# Mutating a nanobody against a fungal Y3-like protein

The site on the glycan binding protein Y3-like domain-containing protein from Exidia glandulosa HHB12029 posed a problem of mixed chemistry. Its strands and flanking loops placed greasy methionine, leucine and phenylalanine side chains among threonines, glutamines and aspartates. A binder had to cover the nonpolar patches without stranding polar groups that would otherwise bond to water.

Target sequence: MRVLLISCVITLGLFVRGTRAGCFGGNGQVLDCSAHIDPFCTTQTTAFAAGDTLHACYGQEGHRCDLMTQNLGTANTSKFNDCVTAMNLMQIQCNGMGGTFQVGNFLYTYDPNSPTCALLD

Starting nanobody (VHH): QVQLVESGGGLVQPGGSLRLSCVDSRSISNIISMNWYRQAPGKERELVAALIRAQPPKYADSVKGRFTISRDNAKNTVYLQMRDLKPEDTAVYYCNLFSMGSGRKGPWGQGTQVTVSS

Predicted structure:
């Protein structure tokens, strides 16, 4: 049943920033990172300990897409559908600027950036 | 890797206040979240408060209205202001933060002990 997302949207009080994408403002890179959502969310099949984070960088058009999943709660798995839904909401609602969105105890980040992926530590 | 040092814990009576500090020795840009967790003996580590980019602060239900998370960017410090402390708040408190860098999250630090008793 996918009613959970609809239930959160039905009441106007649930449009608090915690139930919608929190969009990045300012000097953010505008870029459509949607092609990387499914590949990234496919990597979410293992358990995250409390506070664990998964981050991926995808080079695109001289820029990059940074996608991230963080478990804010106790050990659990990030569900593929939650990840995809969160990432698509940020892509749509944040007008290409990126953002954060929380589903349960998982925080998802969709962040178009510049420059392209560099060697990371 | 990120190095975080927690401090400010101590022994306090019920109803008292403490302010915990978490110092980030690197000046990290693109921080996504800064978090306080706690772990009481025999319990799982639980989120207490989170400061999340582009989101309002988040709090565990048990601490809403009593605890406030904040940051001083000039000092690279995250605070947890705790008021109206109760015996059930007794725990070791830990901080962490996450940024867009690919740096591996280091292990949890030693934390700072908060003890609330008469």

All structures and binding effects here were computed, not measured. Numbering ran sequentially along each chain, with no antibody scheme. Each mutant was built on the best design so far and compared with it.

## Q55D

The prediction for Q55D was that binding went sharply down. In CDR2, binder Q55 had hydrogen-bonded to target T100, including its backbone, and the mutant could not be placed with confidence. Aspartate is shorter and cannot donate a hydrogen bond, which may have explained the loss.

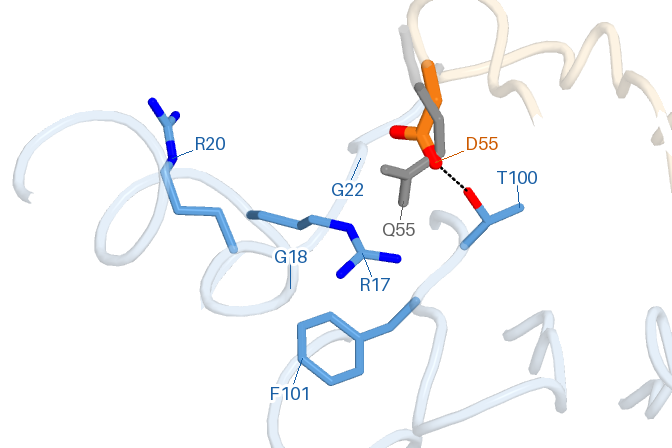
Q55D near target G22, T100 and F101, with the old side chain gray, the new one orange and target residues blue. Each close-up shows one of several predicted models, with close polar atoms joined by dashes; the text counts only contacts that most of the models share.

## Q55Y

Swapped into the starting design, Q55Y severely impaired predicted binding. No reliable pose emerged. Tyrosine can donate a hydrogen bond, but from the tip of a rigid ring, so target T100 probably needed glutamine's particular reach as well as its polarity.

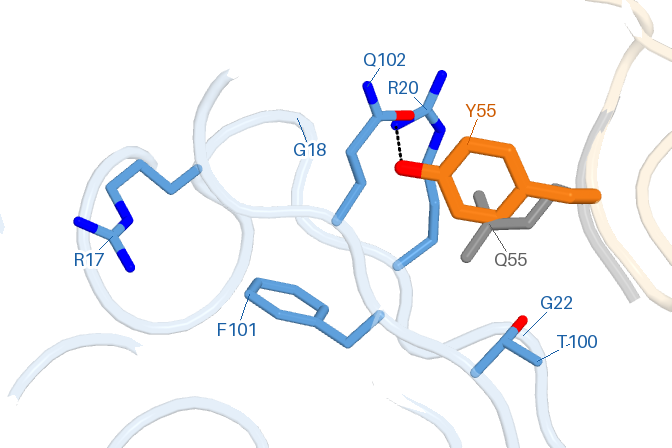
Q55Y beside target T100, F101 and Q102.

## I32L

I32L was modelled as a much worse binder. Binder I32, in CDR1, had rested against target M68, and the leucine mutant had no dependable placement. These side chains differ only in branching, suggesting that shape mattered beyond hydrophobicity.

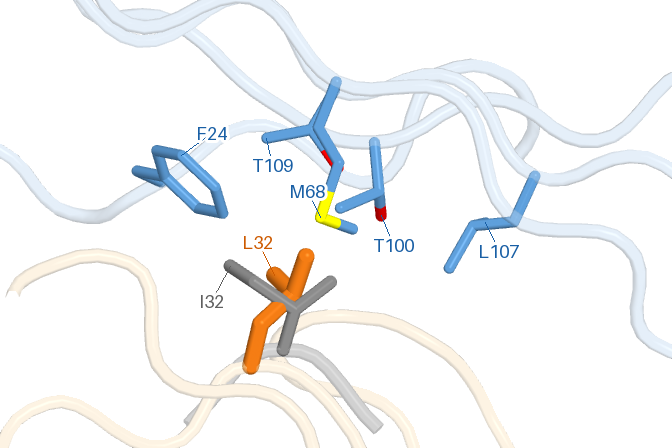
I32L among target M68, L107 and T109.

## S33I

For S33I, the predicted outcome was a large loss of affinity. Binder S33, also in CDR1, had hydrogen-bonded to target Q70, and the mutant's pose was uncertain. Isoleucine removed the hydroxyl and added bulk, and either could have been responsible.

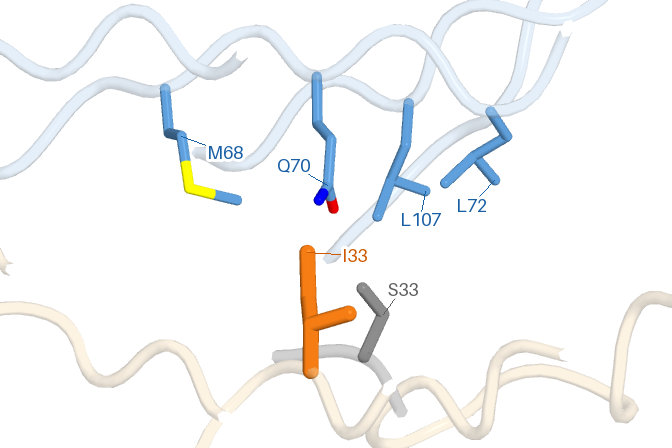
S33I near target Q70 and L72.

## G101R

Checked in silico, G101R looked like a wash. The CDR3 glycine had grazed target H55, whereas arginine only brushed target L120, and binder M100 lost contact with target T109. The long side chain apparently found room but no useful partner. The mutation was not kept.

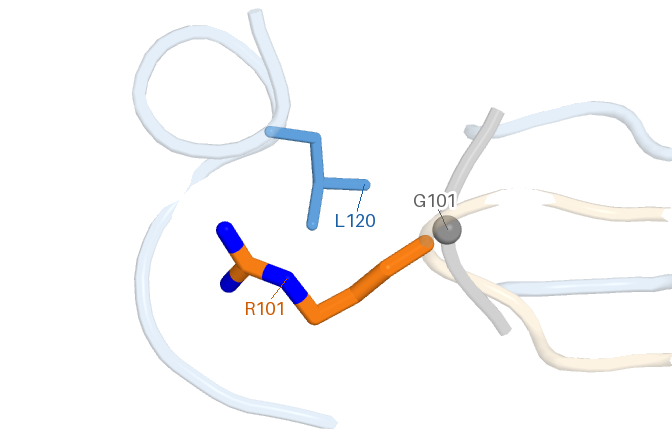
G101R with target L120.

## R53Y

With R53Y, predicted binding fell steeply. Binder R53, in CDR2, had lain against target F24 while its backbone hydrogen-bonded to target T100. The mutant gave no trustworthy complex, suggesting that an aromatic ring could not replace the flexible, charged arginine.

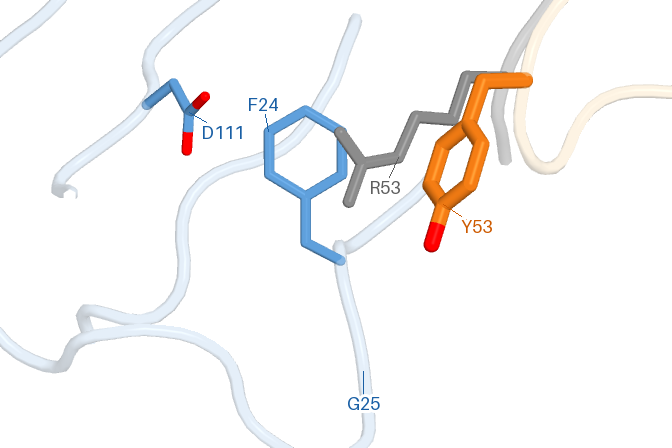
R53Y near target F24, G25 and D111.

## M100F

The call for M100F was that predicted binding stayed flat. In CDR3, binder M100 had packed against target H55, D66, M68 and T109. Phenylalanine kept all but T109, which binder I32 picked up, while binder Q55 lost its bond to the target T100 backbone. The ring seemed to fit without adding anything, and methionine stayed.

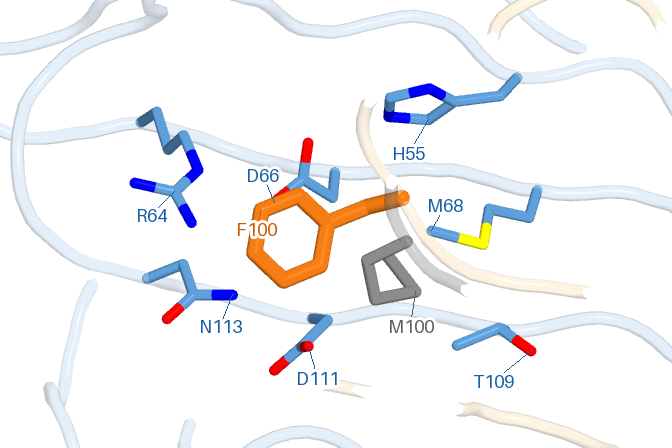
M100F among target H55, D66, M68 and T109.

## R53S

Introducing R53S badly impaired modelled binding. The mutant had no convincing pose. Serine retained the backbone group that had bonded to target T100 but offered little to cover target F24, so arginine's side chain evidently mattered.

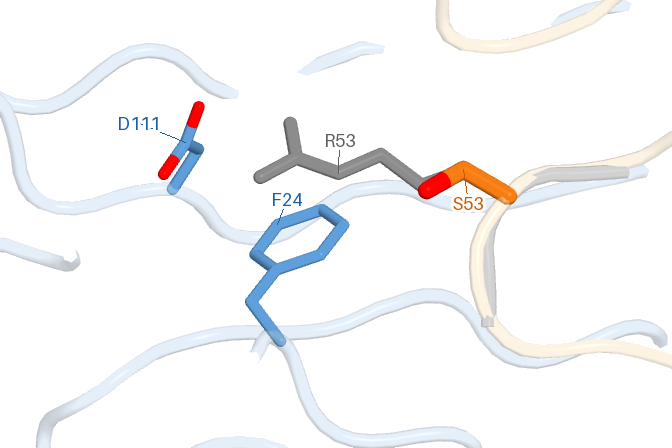
R53S with target F24 and D111.

## M100Y

M100Y was predicted to be a better binder. Tyrosine kept methionine's packing on target H55, D66 and M68, gave up T109, and both touched and hydrogen-bonded to target D111. Binder Y37 also reached target G51, and binder G103 paired backbones with target H55.

Since phenylalanine had been neutral, the gain probably came from the hydroxyl, a good donor for a carboxylate. This mutant became the best design so far.

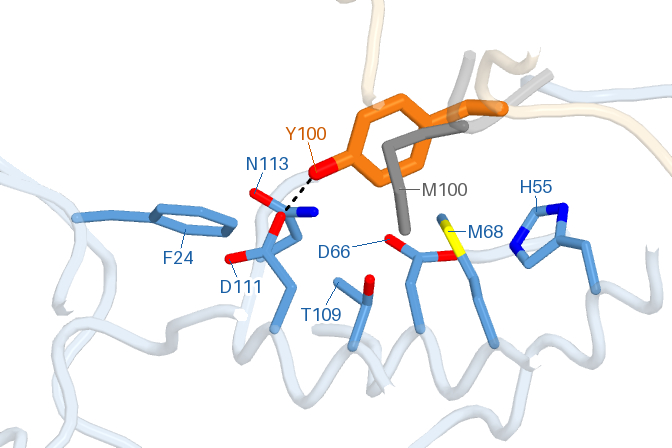
M100Y among target H55, D66, M68 and D111.

## Y100L

The predicted outcome of Y100L was a loss of affinity. Leucine still touched target D66, M68 and D111 but lost the D111 hydrogen bond and the H55 packing. Binder G103 also let go of target H55, although binder I32 gained target T109. Nonpolar contact alone seemed insufficient to match tyrosine, which stayed.

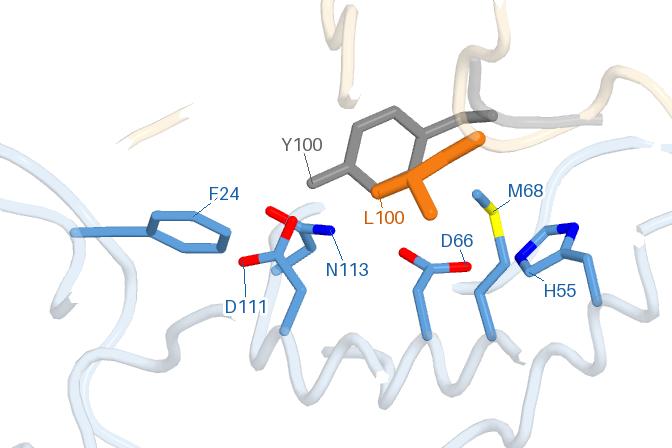
Y100L near target D66, M68 and D111.

## R53I

In silico, R53I looked like a major downgrade. No pose could be trusted. Isoleucine might have suited target F24, yet it fared like tyrosine and serine. Arginine's length, its charge, or both were probably needed.

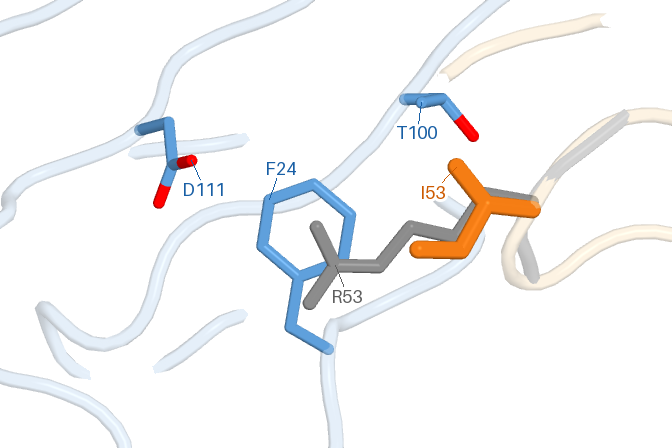
R53I near target F24, T100 and D111.

## A54H

Making A54H sent predicted binding far down. Binder A54, in CDR2, had nestled against target G22 and F24, and the mutant's placement was unresolved. An imidazole ring was plausibly too large for a space that suited a methyl group.

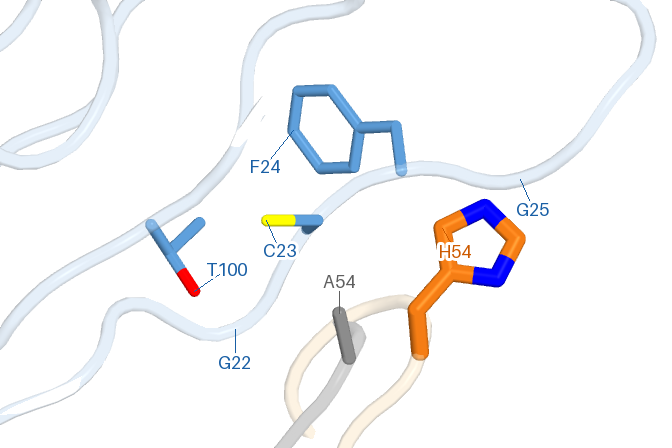
A54H beside target G22, C23 and F24.

## K105L

For K105L, the computed call was that binding went down. Binder K105, in CDR3, had leaned on target D52, whereas leucine held no lasting contact. Binder G103 lost its backbone bond to target H55, and new contacts from binder K58 to target N105 and binder Y100 to target T109 did not compensate. A positive side chain probably suited the acidic neighbour better.

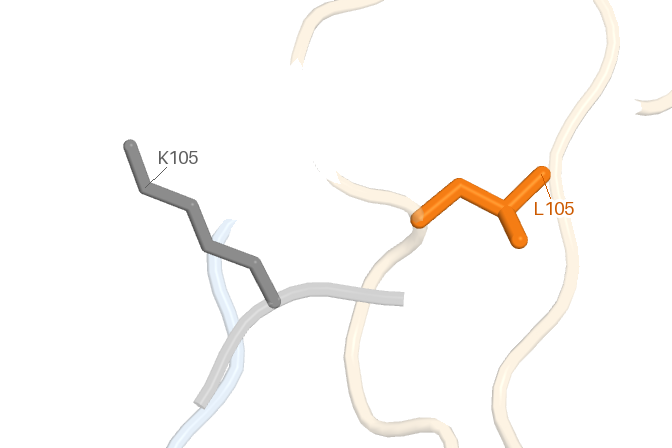
K105L with the old binder laid onto the new pose and no target residue close enough to draw.

## F98L

Swapped into the best design so far, F98L boosted predicted binding. This CDR3 position touched target T53, M68 and Q70 both before and after. Nearby, binder N96 gained a hydrogen bond to the target G51 backbone, and the binder G103 backbone switched from target H55 to T53. Binder Y37 lost target G51, and binder Y100 lost target H55.

The smaller side chain may have let the loop settle differently, though this mixed exchange did not clearly explain the gain. The mutation was carried forward.

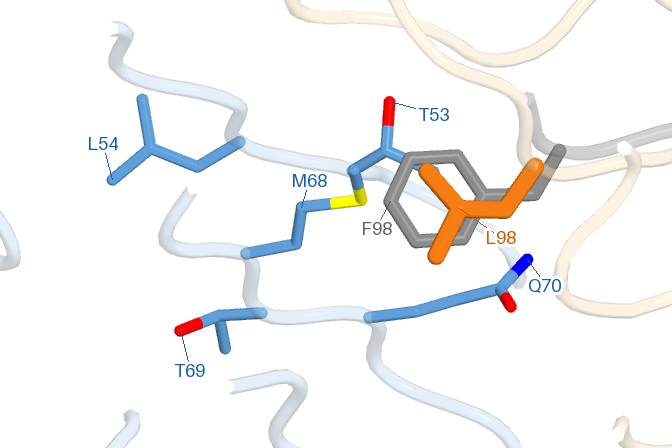
F98L among target T53, M68 and Q70.

## A54G

A54G came out as a worse predicted binder. Alanine's packing against target G22 and F24 gave way to glancing contact with G22 and C23. Taken with the histidine mutant, this suggested a space that needed filling, but only by something small.

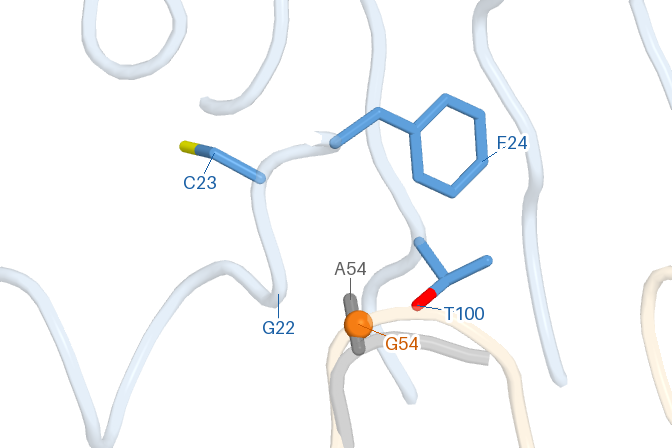
A54G near target G22, C23 and F24.

## R104Q

For R104Q, the predicted outcome was reduced affinity. Binder R104, in CDR3, had hydrogen-bonded to target T46 and the A47 backbone, packed against F48, and bonded to T53 through its own backbone. Glutamine kept no persistent contact. Binder I32 also lost target M68, while binder K58 gained a bond to target Q102. Arginine's reach and guanidinium donors probably anchored this stretch of the loop.

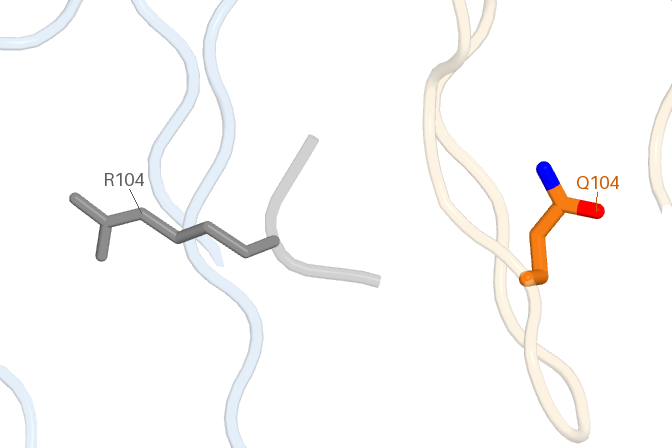
R104Q with the old binder laid onto the new pose and no target residue within drawing range.

## I32R

Checked in silico, I32R looked like a severe downgrade. The mutant found no credible pose. A long, charged side chain was a poor match for target M68, but leucine had fared as badly, so losing isoleucine's shape may have been enough.

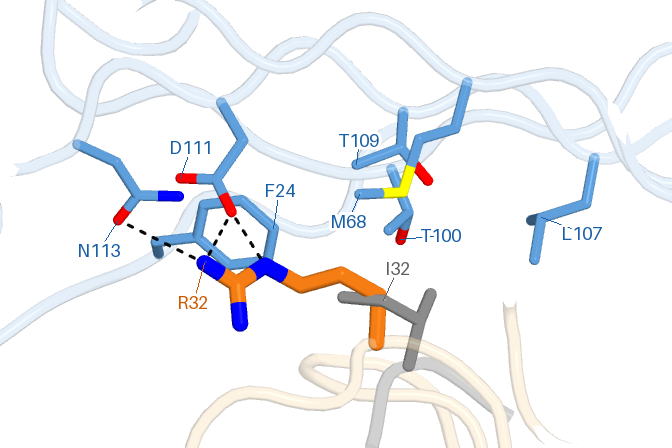
I32R among target M68, T109 and D111.

## G106S

With G106S, predicted binding went up. The CDR3 glycine had only skimmed target G51 and T53, whereas serine hydrogen-bonded to target D52. Binder K58 also bonded to target Q102, but that had happened in R104Q too, making the new hydroxyl the likelier cause. This mutant became the best design so far.

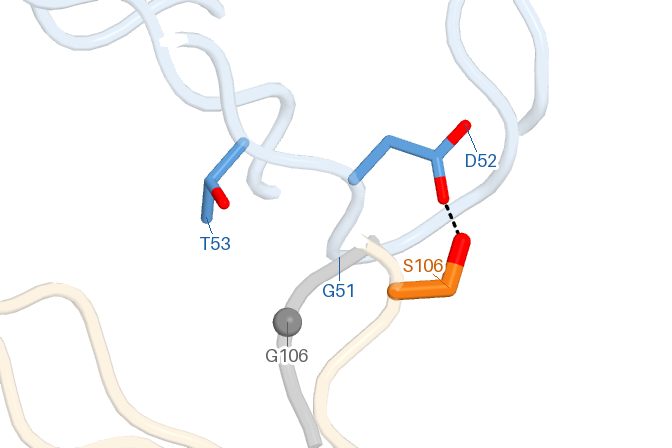
G106S beside target G51, D52 and T53.

## G103D

The call for G103D was that predicted binding barely moved. Binder G103, in CDR3, had again been paired with the target H55 backbone, while aspartate bonded to target T53 through its own backbone. One main-chain bond apparently replaced another, with no role for the carboxylate. Glycine stayed.

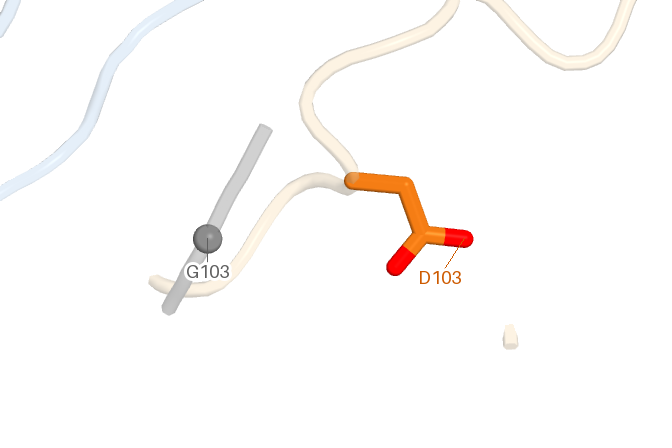
G103D with the old binder laid onto the new pose and no target residue near enough to show.

## M100Y, F98L and G106S together

The best design overall carried M100Y, F98L and G106S, all in CDR3. It was predicted to bind far better than the starting nanobody, with a confidently modelled interface.

Final sequence: QVQLVESGGGLVQPGGSLRLSCVDSRSISNIISMNWYRQAPGKERELVAALIRAQPPKYADSVKGRFTISRDNAKNTVYLQMRDLKPEDTAVYYCNLLSYGSGRKSPWGQGTQVTVSS

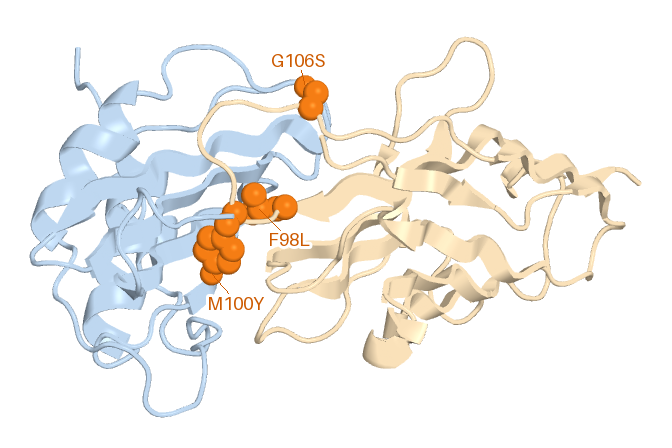
The whole final complex, with the target pale blue, the binder pale orange and side chains that differ from the start as orange spheres.

## What the predictions favored

In CDR1 and CDR2, the predictions favored the original fit: binder I32 against target M68, S33 bonding to target Q70, R53 and a small A54 against target F24, and the Q55 amide at target T100. Every replacement tried there lowered predicted binding, usually steeply. Binder Y37 and L47 on target L72, and I52 on target T100 and L107, also contributed contacts but were never varied.

In CDR3, the predictions favored hydroxyls facing the target's aspartates, with binder Y100 at target D111 and S106 at target D52. They also preferred leucine to phenylalanine at binder position 98, over target T53, M68 and Q70. Binder R104 and K105 were best left long and basic, while positions 101 and 103 accepted the charged residues tried without benefit.

The changes to avoid were reshaping the close-fitting CDR1 and CDR2 side chains, trading hydrogen-bonding groups for purely nonpolar ones, and removing the positive residues from CDR3.